# Fitting a minibinder to a helix of a YlxR family protein

How do you grip a helix whose greasy side chains sit among lysines, arginines and glutamates? That is the problem posed by this site on a YlxR family protein from Mesomycoplasma. A binder has to cover nonpolar surface while leaving the nearby charges either water or a partner.

The target sequence: MKNNKSYSRKCIFTGEILEIDKLLRFTKNKSNIVIFDKDKNLQGRGSYLKNDFEIVTKALDKKSFNRSFKMNISKENYEELRKEVILFYGKN

The starting design, a 90-residue minibinder: MTLEELLKELSKILKEGESYLFYYKMIKSARQYAEKLESVEEFKEFVFRVRDLIKRYGDKYAMSLFIDLIKQLSENNPERMEVYLELKAQ

Predicted starting complex, target first:
């Protein structure tokens, strides 16, 4: 945790380049299922969204991971991600 | 906050409609209330009273979210896990 280099990534929905602590990370597992990587510790290619509830929900509505992961992500996968996002933001 | 106060608040949220803002408000309020509960009996009453409220004023999405919340709140708690399994079975 100490000495972690801060880095920037592009939000796939807004195009903004942001420090990693202002982004949510999503990755695709071996079964081609998109996972919300809440702790930013999973391996694999990442797609990032600005840490903003409205932006994230719009990105899911527009199926933004289809382009970033270059595959057709199932409707069921998007529905599960949406629930995880709502539960994530509803913690406070 | 009492269970009746929570139910009044959730009733207002569920009647307002279909924005994901309302779903997150539901989850936030329910979680904050549940964090204060000390017994499985209180937890069970909370779970099924809120489930009945969602059946009356909510929709399938609100119910699915609530079931997932209860799963989270039941992790590492065997007594709560039994309540969750009962909820899911209905």
């Amino acid at each position: 945790m100490k000495n972690n280099k801060s880095y920037s990534r592009k939000c796939i929905f807004t195009g903004e380049i942001l420090e990693i602590d202002k982004l949510l990370r999503f990755t695709k597992n071996k079964s081609n299922i998109v996972i919300f990587d809440k702790d930013k510790n999973l391996q694999g290619r990442g797609s990032y969204l600005k840490n903003d509830f409205e932006i994230v929900t719009k990105a899911l509505d527009k199926k933004s991971f289809n382009r970033s992961f270059k595959m057709n992500i199932s409707k069921e996968n998007y529905e599960e991600l949406r629930k995880e996002v709502i539960l994530f933001y509803g913690k406070n | 906050m009492t269970l009746e106060e929570l139910l009044k608040e959730l009733s207002k949220i569920l009647k307002e409609g279909e924005s994901y803002l309302f779903y997150y408000k539901m989850i936030k309020s329910a979680r904050q209330y549940a964090e204060k509960l000390e017994s499985v009996e209180e937890f069970k009453e909370f779970v099924f009273r809120v489930r009945d409220l969602i059946k009356r004023y909510g929709d399938k999405y609100a119910m699915s979210l609530f079931i997932d919340l209860i799963k989270q709140l039941s992790e590492n708690n065997p007594e709560r896990m039994e309540v969750y399994l009962e909820l899911k079975a209905q």

Binder helix 2 lies against target F53 and the stretch from I86 to N92, while binder helix 4 meets target R82, K83, I86 and L87. Every structure and outcome here comes from computation, not measurement. Each trial mutates the running best, and its mutations carry forward only when they are predicted to improve binding.

## The aromatic residues near target F53 and R82

Problem: Binder Y20, on helix 2, rests against target F53. What does Y20M do?

Solution: The mutation is predicted to improve binding and joins the running best. M20 reaches target F53, T57, R82 and I86, and binder I27 gains contact with target I86. Relief from a bulky, rigid ring may matter more than the added contacts.

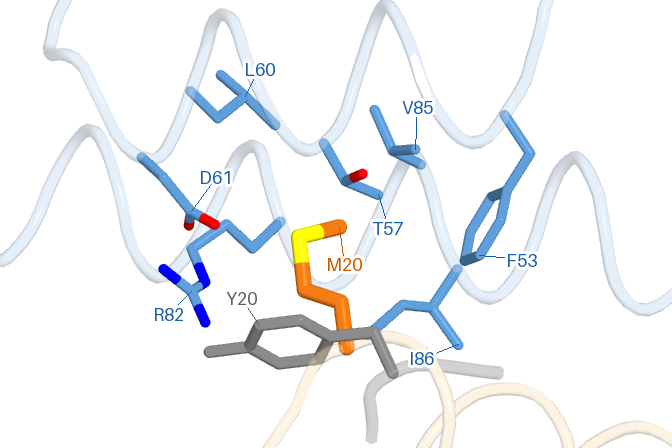
Y20M near target F53, T57, R82 and I86, with the old side chain in gray, the new one in orange and target residues in blue. In every panel, a dashed line is a polar contact in that particular model; a bond that most other predictions lack is treated as absent in the text.

Problem: On helix 4, binder Y61 now touches target K83 and hydrogen-bonds to the backbone of E79 and K83. What happens when Y61F removes its hydroxyl?

Solution: Binding is predicted to strengthen greatly, and F61 is kept. The ring lies against target R82, K83 and I86. Without a hydroxyl to satisfy, it can probably settle better onto the isoleucine and the hydrocarbon stems of the charged residues.

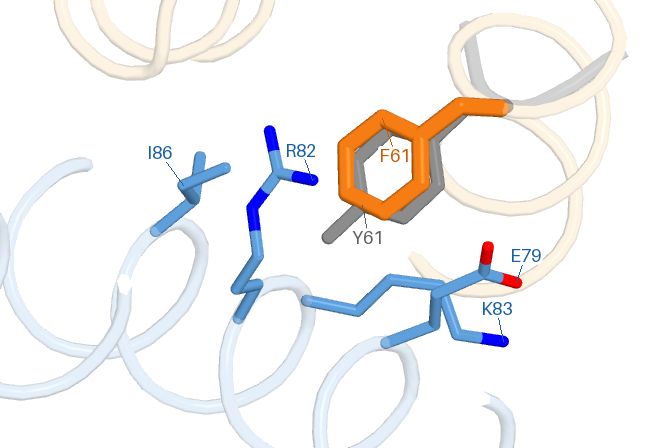
Y61F beside target E79, R82, K83 and I86.

## Around target L87 and the chain's end

Problem: Binder Q72, on helix 4, contacts target L87. How does Q72R fare?

Solution: Predicted binding is about the same, so Q72 stays. R72 keeps the contact and forms a salt bridge with target E84, but it also approaches target K38. Attraction and repulsion may cancel.

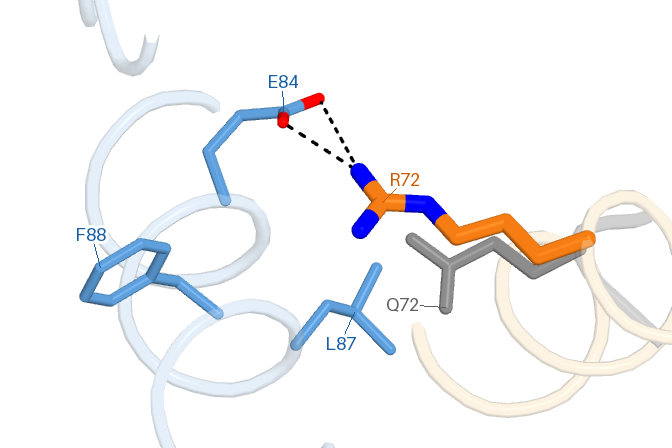
Q72R with target E84, L87 and F88.

Problem: On helix 2, binder K28 touches target N92, while binder R31 meets target K91 and hydrogen-bonds to the G90 backbone. Binder Q72 sits on target L87. What follows from K28V, R31L and Q72F together?

Solution: The combination is predicted to weaken binding and is dropped. V28 only grazes target G90, while L31 and F72 both touch target K91. Losing the hydrogen bond or the contacts with target N92 and L87 could be responsible, but no single mutation can be blamed.

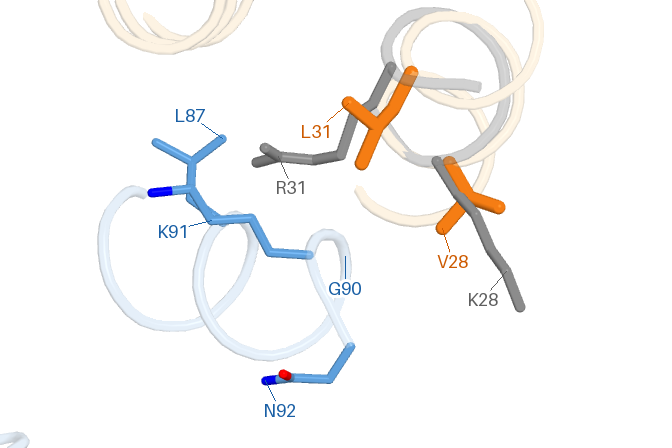
R31L and K28V near target L87, G90, K91 and N92.

## The surface surrounding target I86

Problem: In the running best, binder M20 contacts target F53, T57, L60, R82, V85 and I86. What does a negative charge, M20D, do here?

Solution: It is predicted to leave binding roughly unchanged, and M20 remains. D20 still touches target F53 and T57 and forms a salt bridge with R82, though it lies near the like charge of target D61. The salt bridge may offset the lost nonpolar contact.

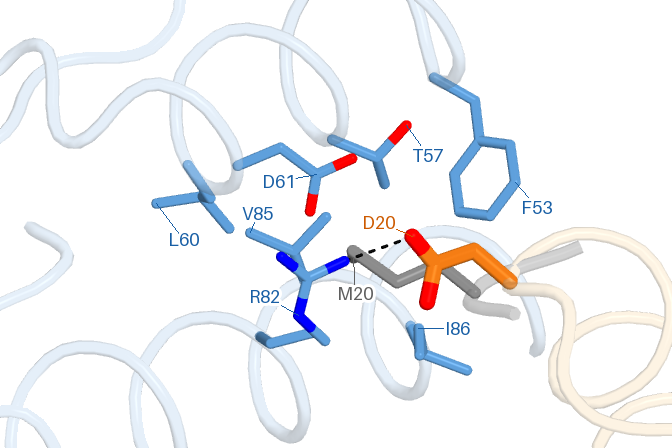
M20D among target F53, T57, D61 and R82.

Problem: Binder I27, on helix 2, touches target I86 and L87. On helix 4, F61 covers target R82, K83 and I86, and L65 covers target K83, I86 and L87. What do I27V, F61K and L65A do together?

Solution: They are predicted to impair binding severely and are discarded. No reliable bound arrangement emerges. Shrinking two nonpolar side chains while placing a lysine near target R82 and K83 plausibly undermines the core, though the effects cannot be separated.

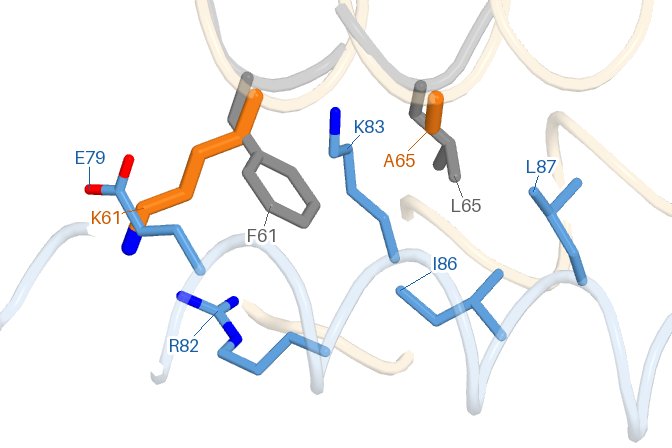
F61K and L65A, laid onto the earlier design's pose, with target R82, K83, I86 and L87.

Problem: Binder Y24, on helix 2, leans on target F53, Y89 and G90. Does Y24I change anything?

Solution: Predicted binding holds steady, and Y24 stays. I24 touches target I86 and Y89, while binder I27 and K28 pick up target G90. One set of contacts seems to substitute for another.

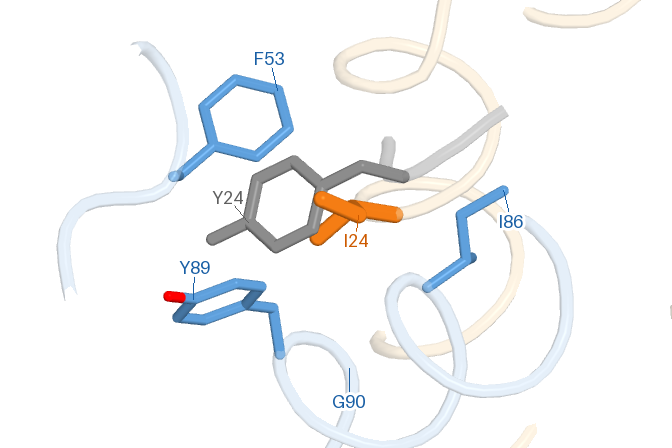
Y24I with target F53, I86, Y89 and G90.

Problem: Binder K28 meets target N92, binder R31 meets target G90 and K91, and binder L65 meets target K83, I86 and L87. What comes of K28W, R31L and L65F?

Solution: Binding is predicted to weaken sharply, so none is kept. The variant cannot be placed on the target with confidence. A ring at binder position 65 may crowd the core, but the helix 2 mutations could also contribute.

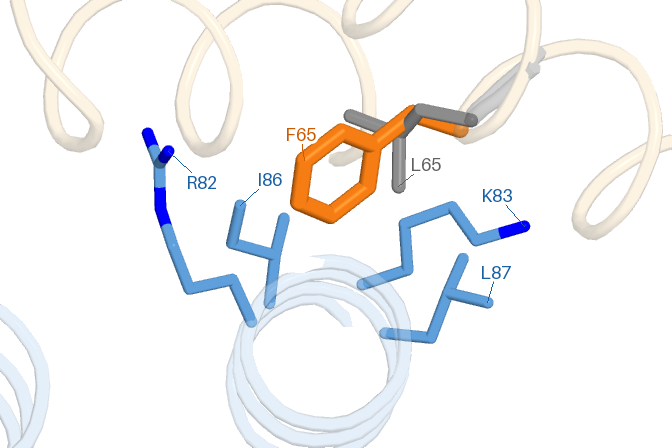
L65F, laid onto the earlier design's pose, against target R82, K83, I86 and L87.

Problem: Binder Q72 reaches target L87. What if Q72N shortens it by one carbon?

Solution: Little change in binding is predicted, and the running best stands. N72 hardly reaches the leucine, which suggests that the glutamine's contact contributes little.

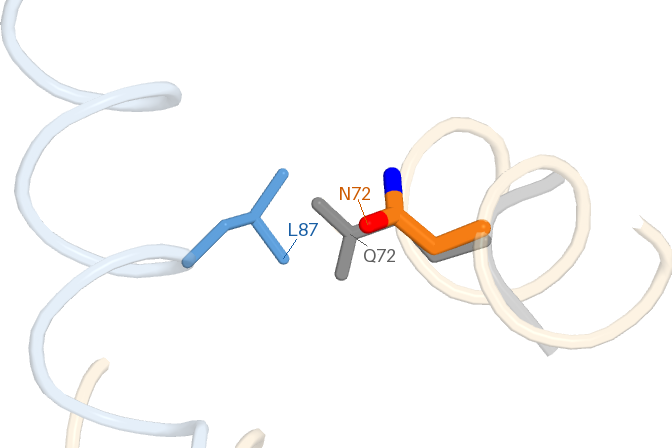
Q72N beside target L87.

Problem: Binder Y24 touches target F53, Y89 and G90, and binder I27 touches target I86 and L87. Binder S64, on helix 4, hydrogen-bonds to target K83. How do Y24I, I27W and S64Y fare?

Solution: This set is predicted to impair binding badly and is left behind, with no trustworthy model of the complex. Since Y24I alone is tolerated, suspicion falls on I27W, S64Y or both, which put large rings where smaller residues meet the target.

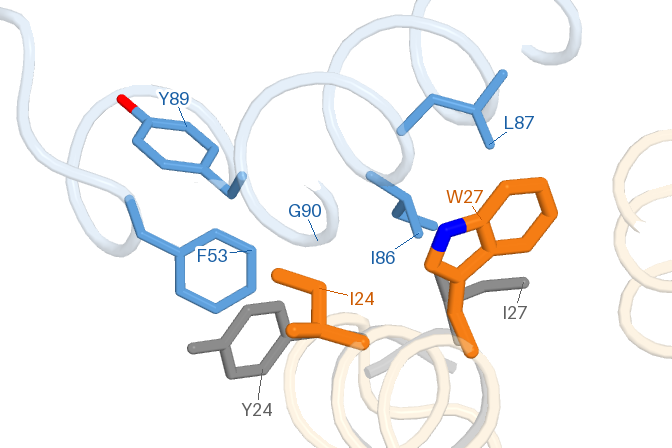
Y24I and I27W with target F53, I86, L87, Y89 and G90.

Problem: Binder M20 spans target F53, T57, L60, R82, V85 and I86. Binder E18, in a loop, and binder E82, on helix 5, have no stable target contact. What do E18K, M20A and E82K do?

Solution: Together they leave predicted binding about level and are not carried forward. A20 retains only target F53 and T57, binder K18 brushes target R82, and binder K82 makes no lasting contact. Methionine's reach appears dispensable, unless the charge reversals compensate for its loss.

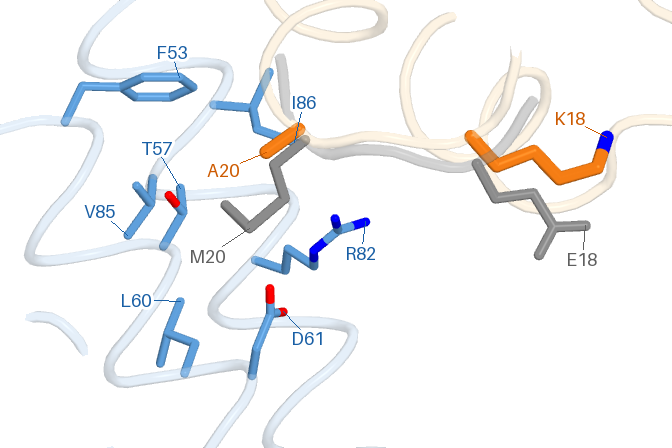
M20A and E18K near target F53, T57, R82 and I86.

Problem: Binder L65 sits against target K83, I86 and L87. What is the effect of L65M?

Solution: The mutation is predicted to weaken binding greatly, so L65 stays. M65 touches the same residues, while binder D68 no longer nestles against target K83. These contacts hardly explain so large a loss; perhaps the site needs leucine's branched shape.

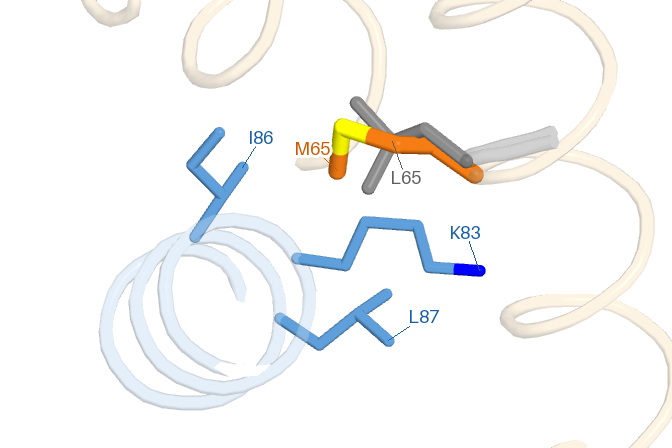
L65M against target K83, I86 and L87.

## The rim at target K91 and the surface beyond

Problem: Binder R31 touches target K91 and hydrogen-bonds to the G90 backbone, binder Q72 touches target L87, and binder S11, on helix 1, has no regular target contact. What happens with S11A, R31W and Q72R?

Solution: The trio is predicted to strengthen binding, and all three enter the running best. W31 spreads over target L87, G90 and K91. R72 again touches target L87 and pairs with E84 near K38, while A11 makes no steady contact. Because Q72R alone changes little, the broad tryptophan ring is a plausible source of the gain, but this trial does not isolate it.

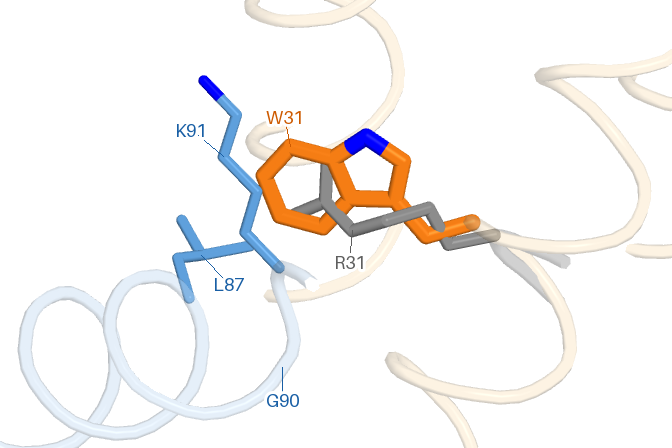
R31W with target L87, G90 and K91.

Problem: Binder W31 now covers target L87, G90 and K91. How does W31F compare?

Solution: Phenylalanine is predicted to impair binding, and W31 remains. F31 keeps only target K91, although binder I27 gains target G90. The smaller ring probably cannot span the same surface.

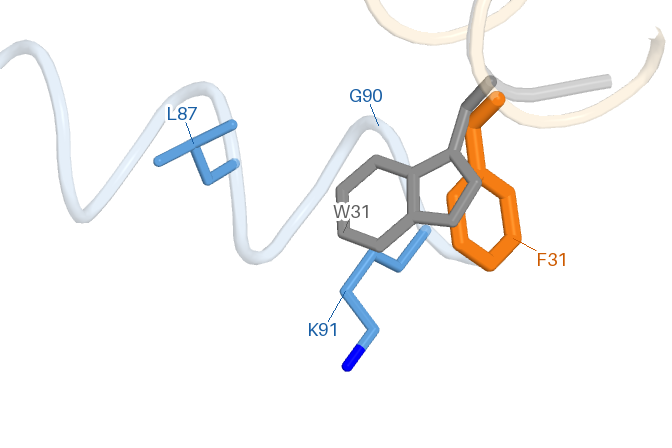
W31F beside target L87, G90 and K91.

Problem: Binder Q32, on helix 2, lies against target N92. What does Q32K bring?

Solution: Predicted binding barely moves, so Q32 stays. K32 only skims target N92, the chain's last residue, which may be too mobile to offer much grip.

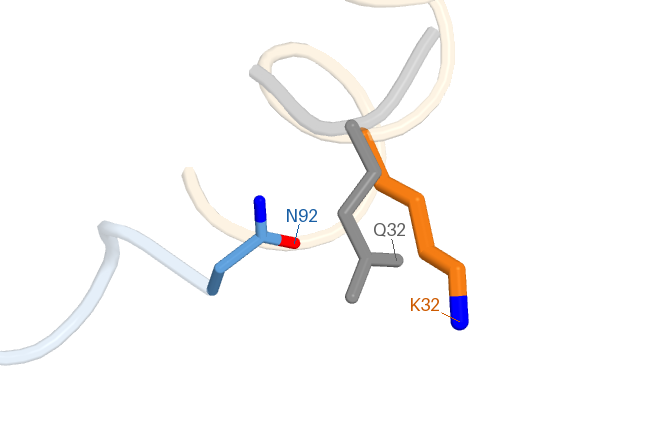
Q32K near target N92.

Problem: Binder L53, on helix 3, has no persistent contact with the target. Does L53V matter?

Solution: Binding is predicted to stay much the same, and L53 is retained. V53 makes no steady contact either, and the fold presumably tolerates the smaller residue.

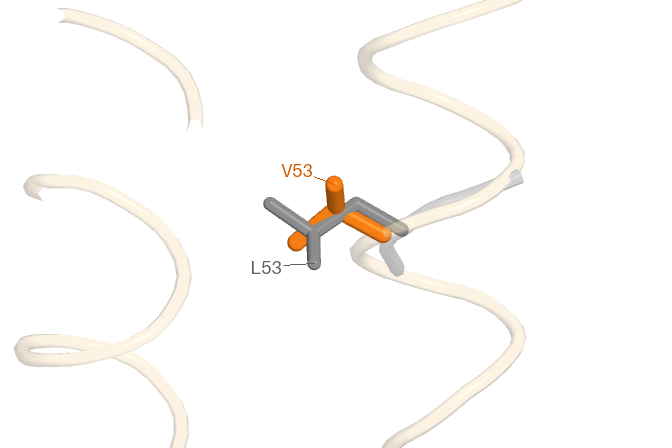
L53V, with no target residue close enough to draw.

Problem: Binder L85, on helix 5, also lacks a stable target contact. What about L85E?

Solution: The prediction is essentially unchanged, and the mutation is not kept. Binder E85 finds no target partner, probably because it is too far from the interface.

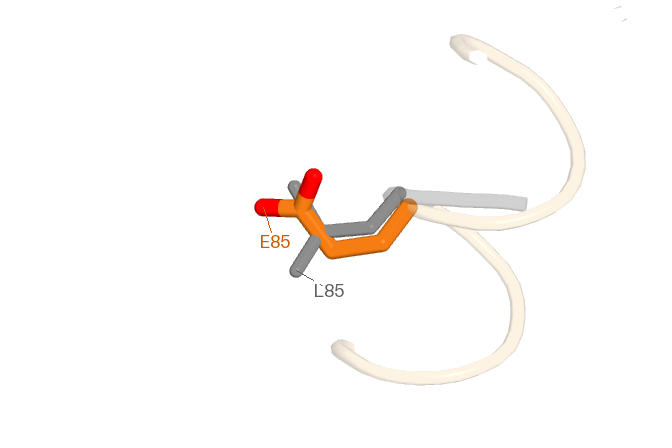
L85E, with no target residue near enough to show.

## The whole interface

The best design overall carries S11A, Y20M, R31W, Y61F and Q72R, which together are predicted to improve binding greatly over the start.

Its sequence: MTLEELLKELAKILKEGESMLFYYKMIKSAWQYAEKLESVEEFKEFVFRVRDLIKRYGDKFAMSLFIDLIKRLSENNPERMEVYLELKAQ

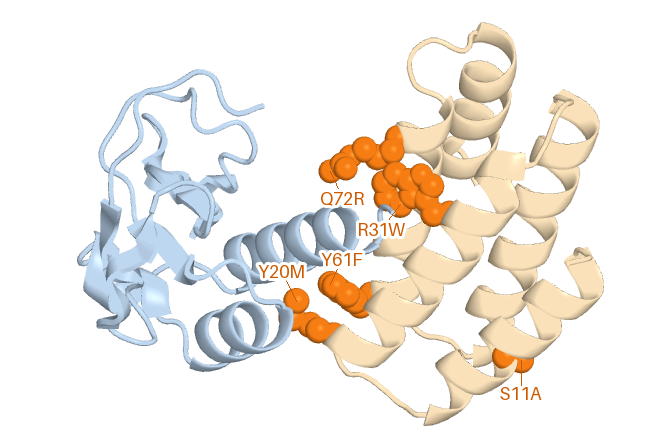
The final complex, with the target in pale blue, the binder in pale orange and side chains that differ from the start as orange spheres.

The predictions favor a closely fitted nonpolar cover over target I86, L87 and the stem of K83, supplied by binder I27, F61, L65 and L69. The clearest preferences are phenylalanine over tyrosine at 61 and leucine over methionine at 65. Binder S64 and D68 give target K83 a hydrogen bond and a salt bridge, though neither is tested alone. At binder position 31, tryptophan is favored over phenylalanine, apparently because it reaches from target L87 to K91.

The edges allow more freedom. Binder position 20 does better with methionine than tyrosine and also accepts smaller residues, position 24 takes tyrosine or isoleucine, and position 72 takes glutamine, asparagine or arginine. A new salt bridge beside a like charge brings no predicted gain by itself. The changes to avoid are those that reshape the core: every variant that alters binder L65, or alters I27 along with F61 or S64, is predicted to bind far more weakly.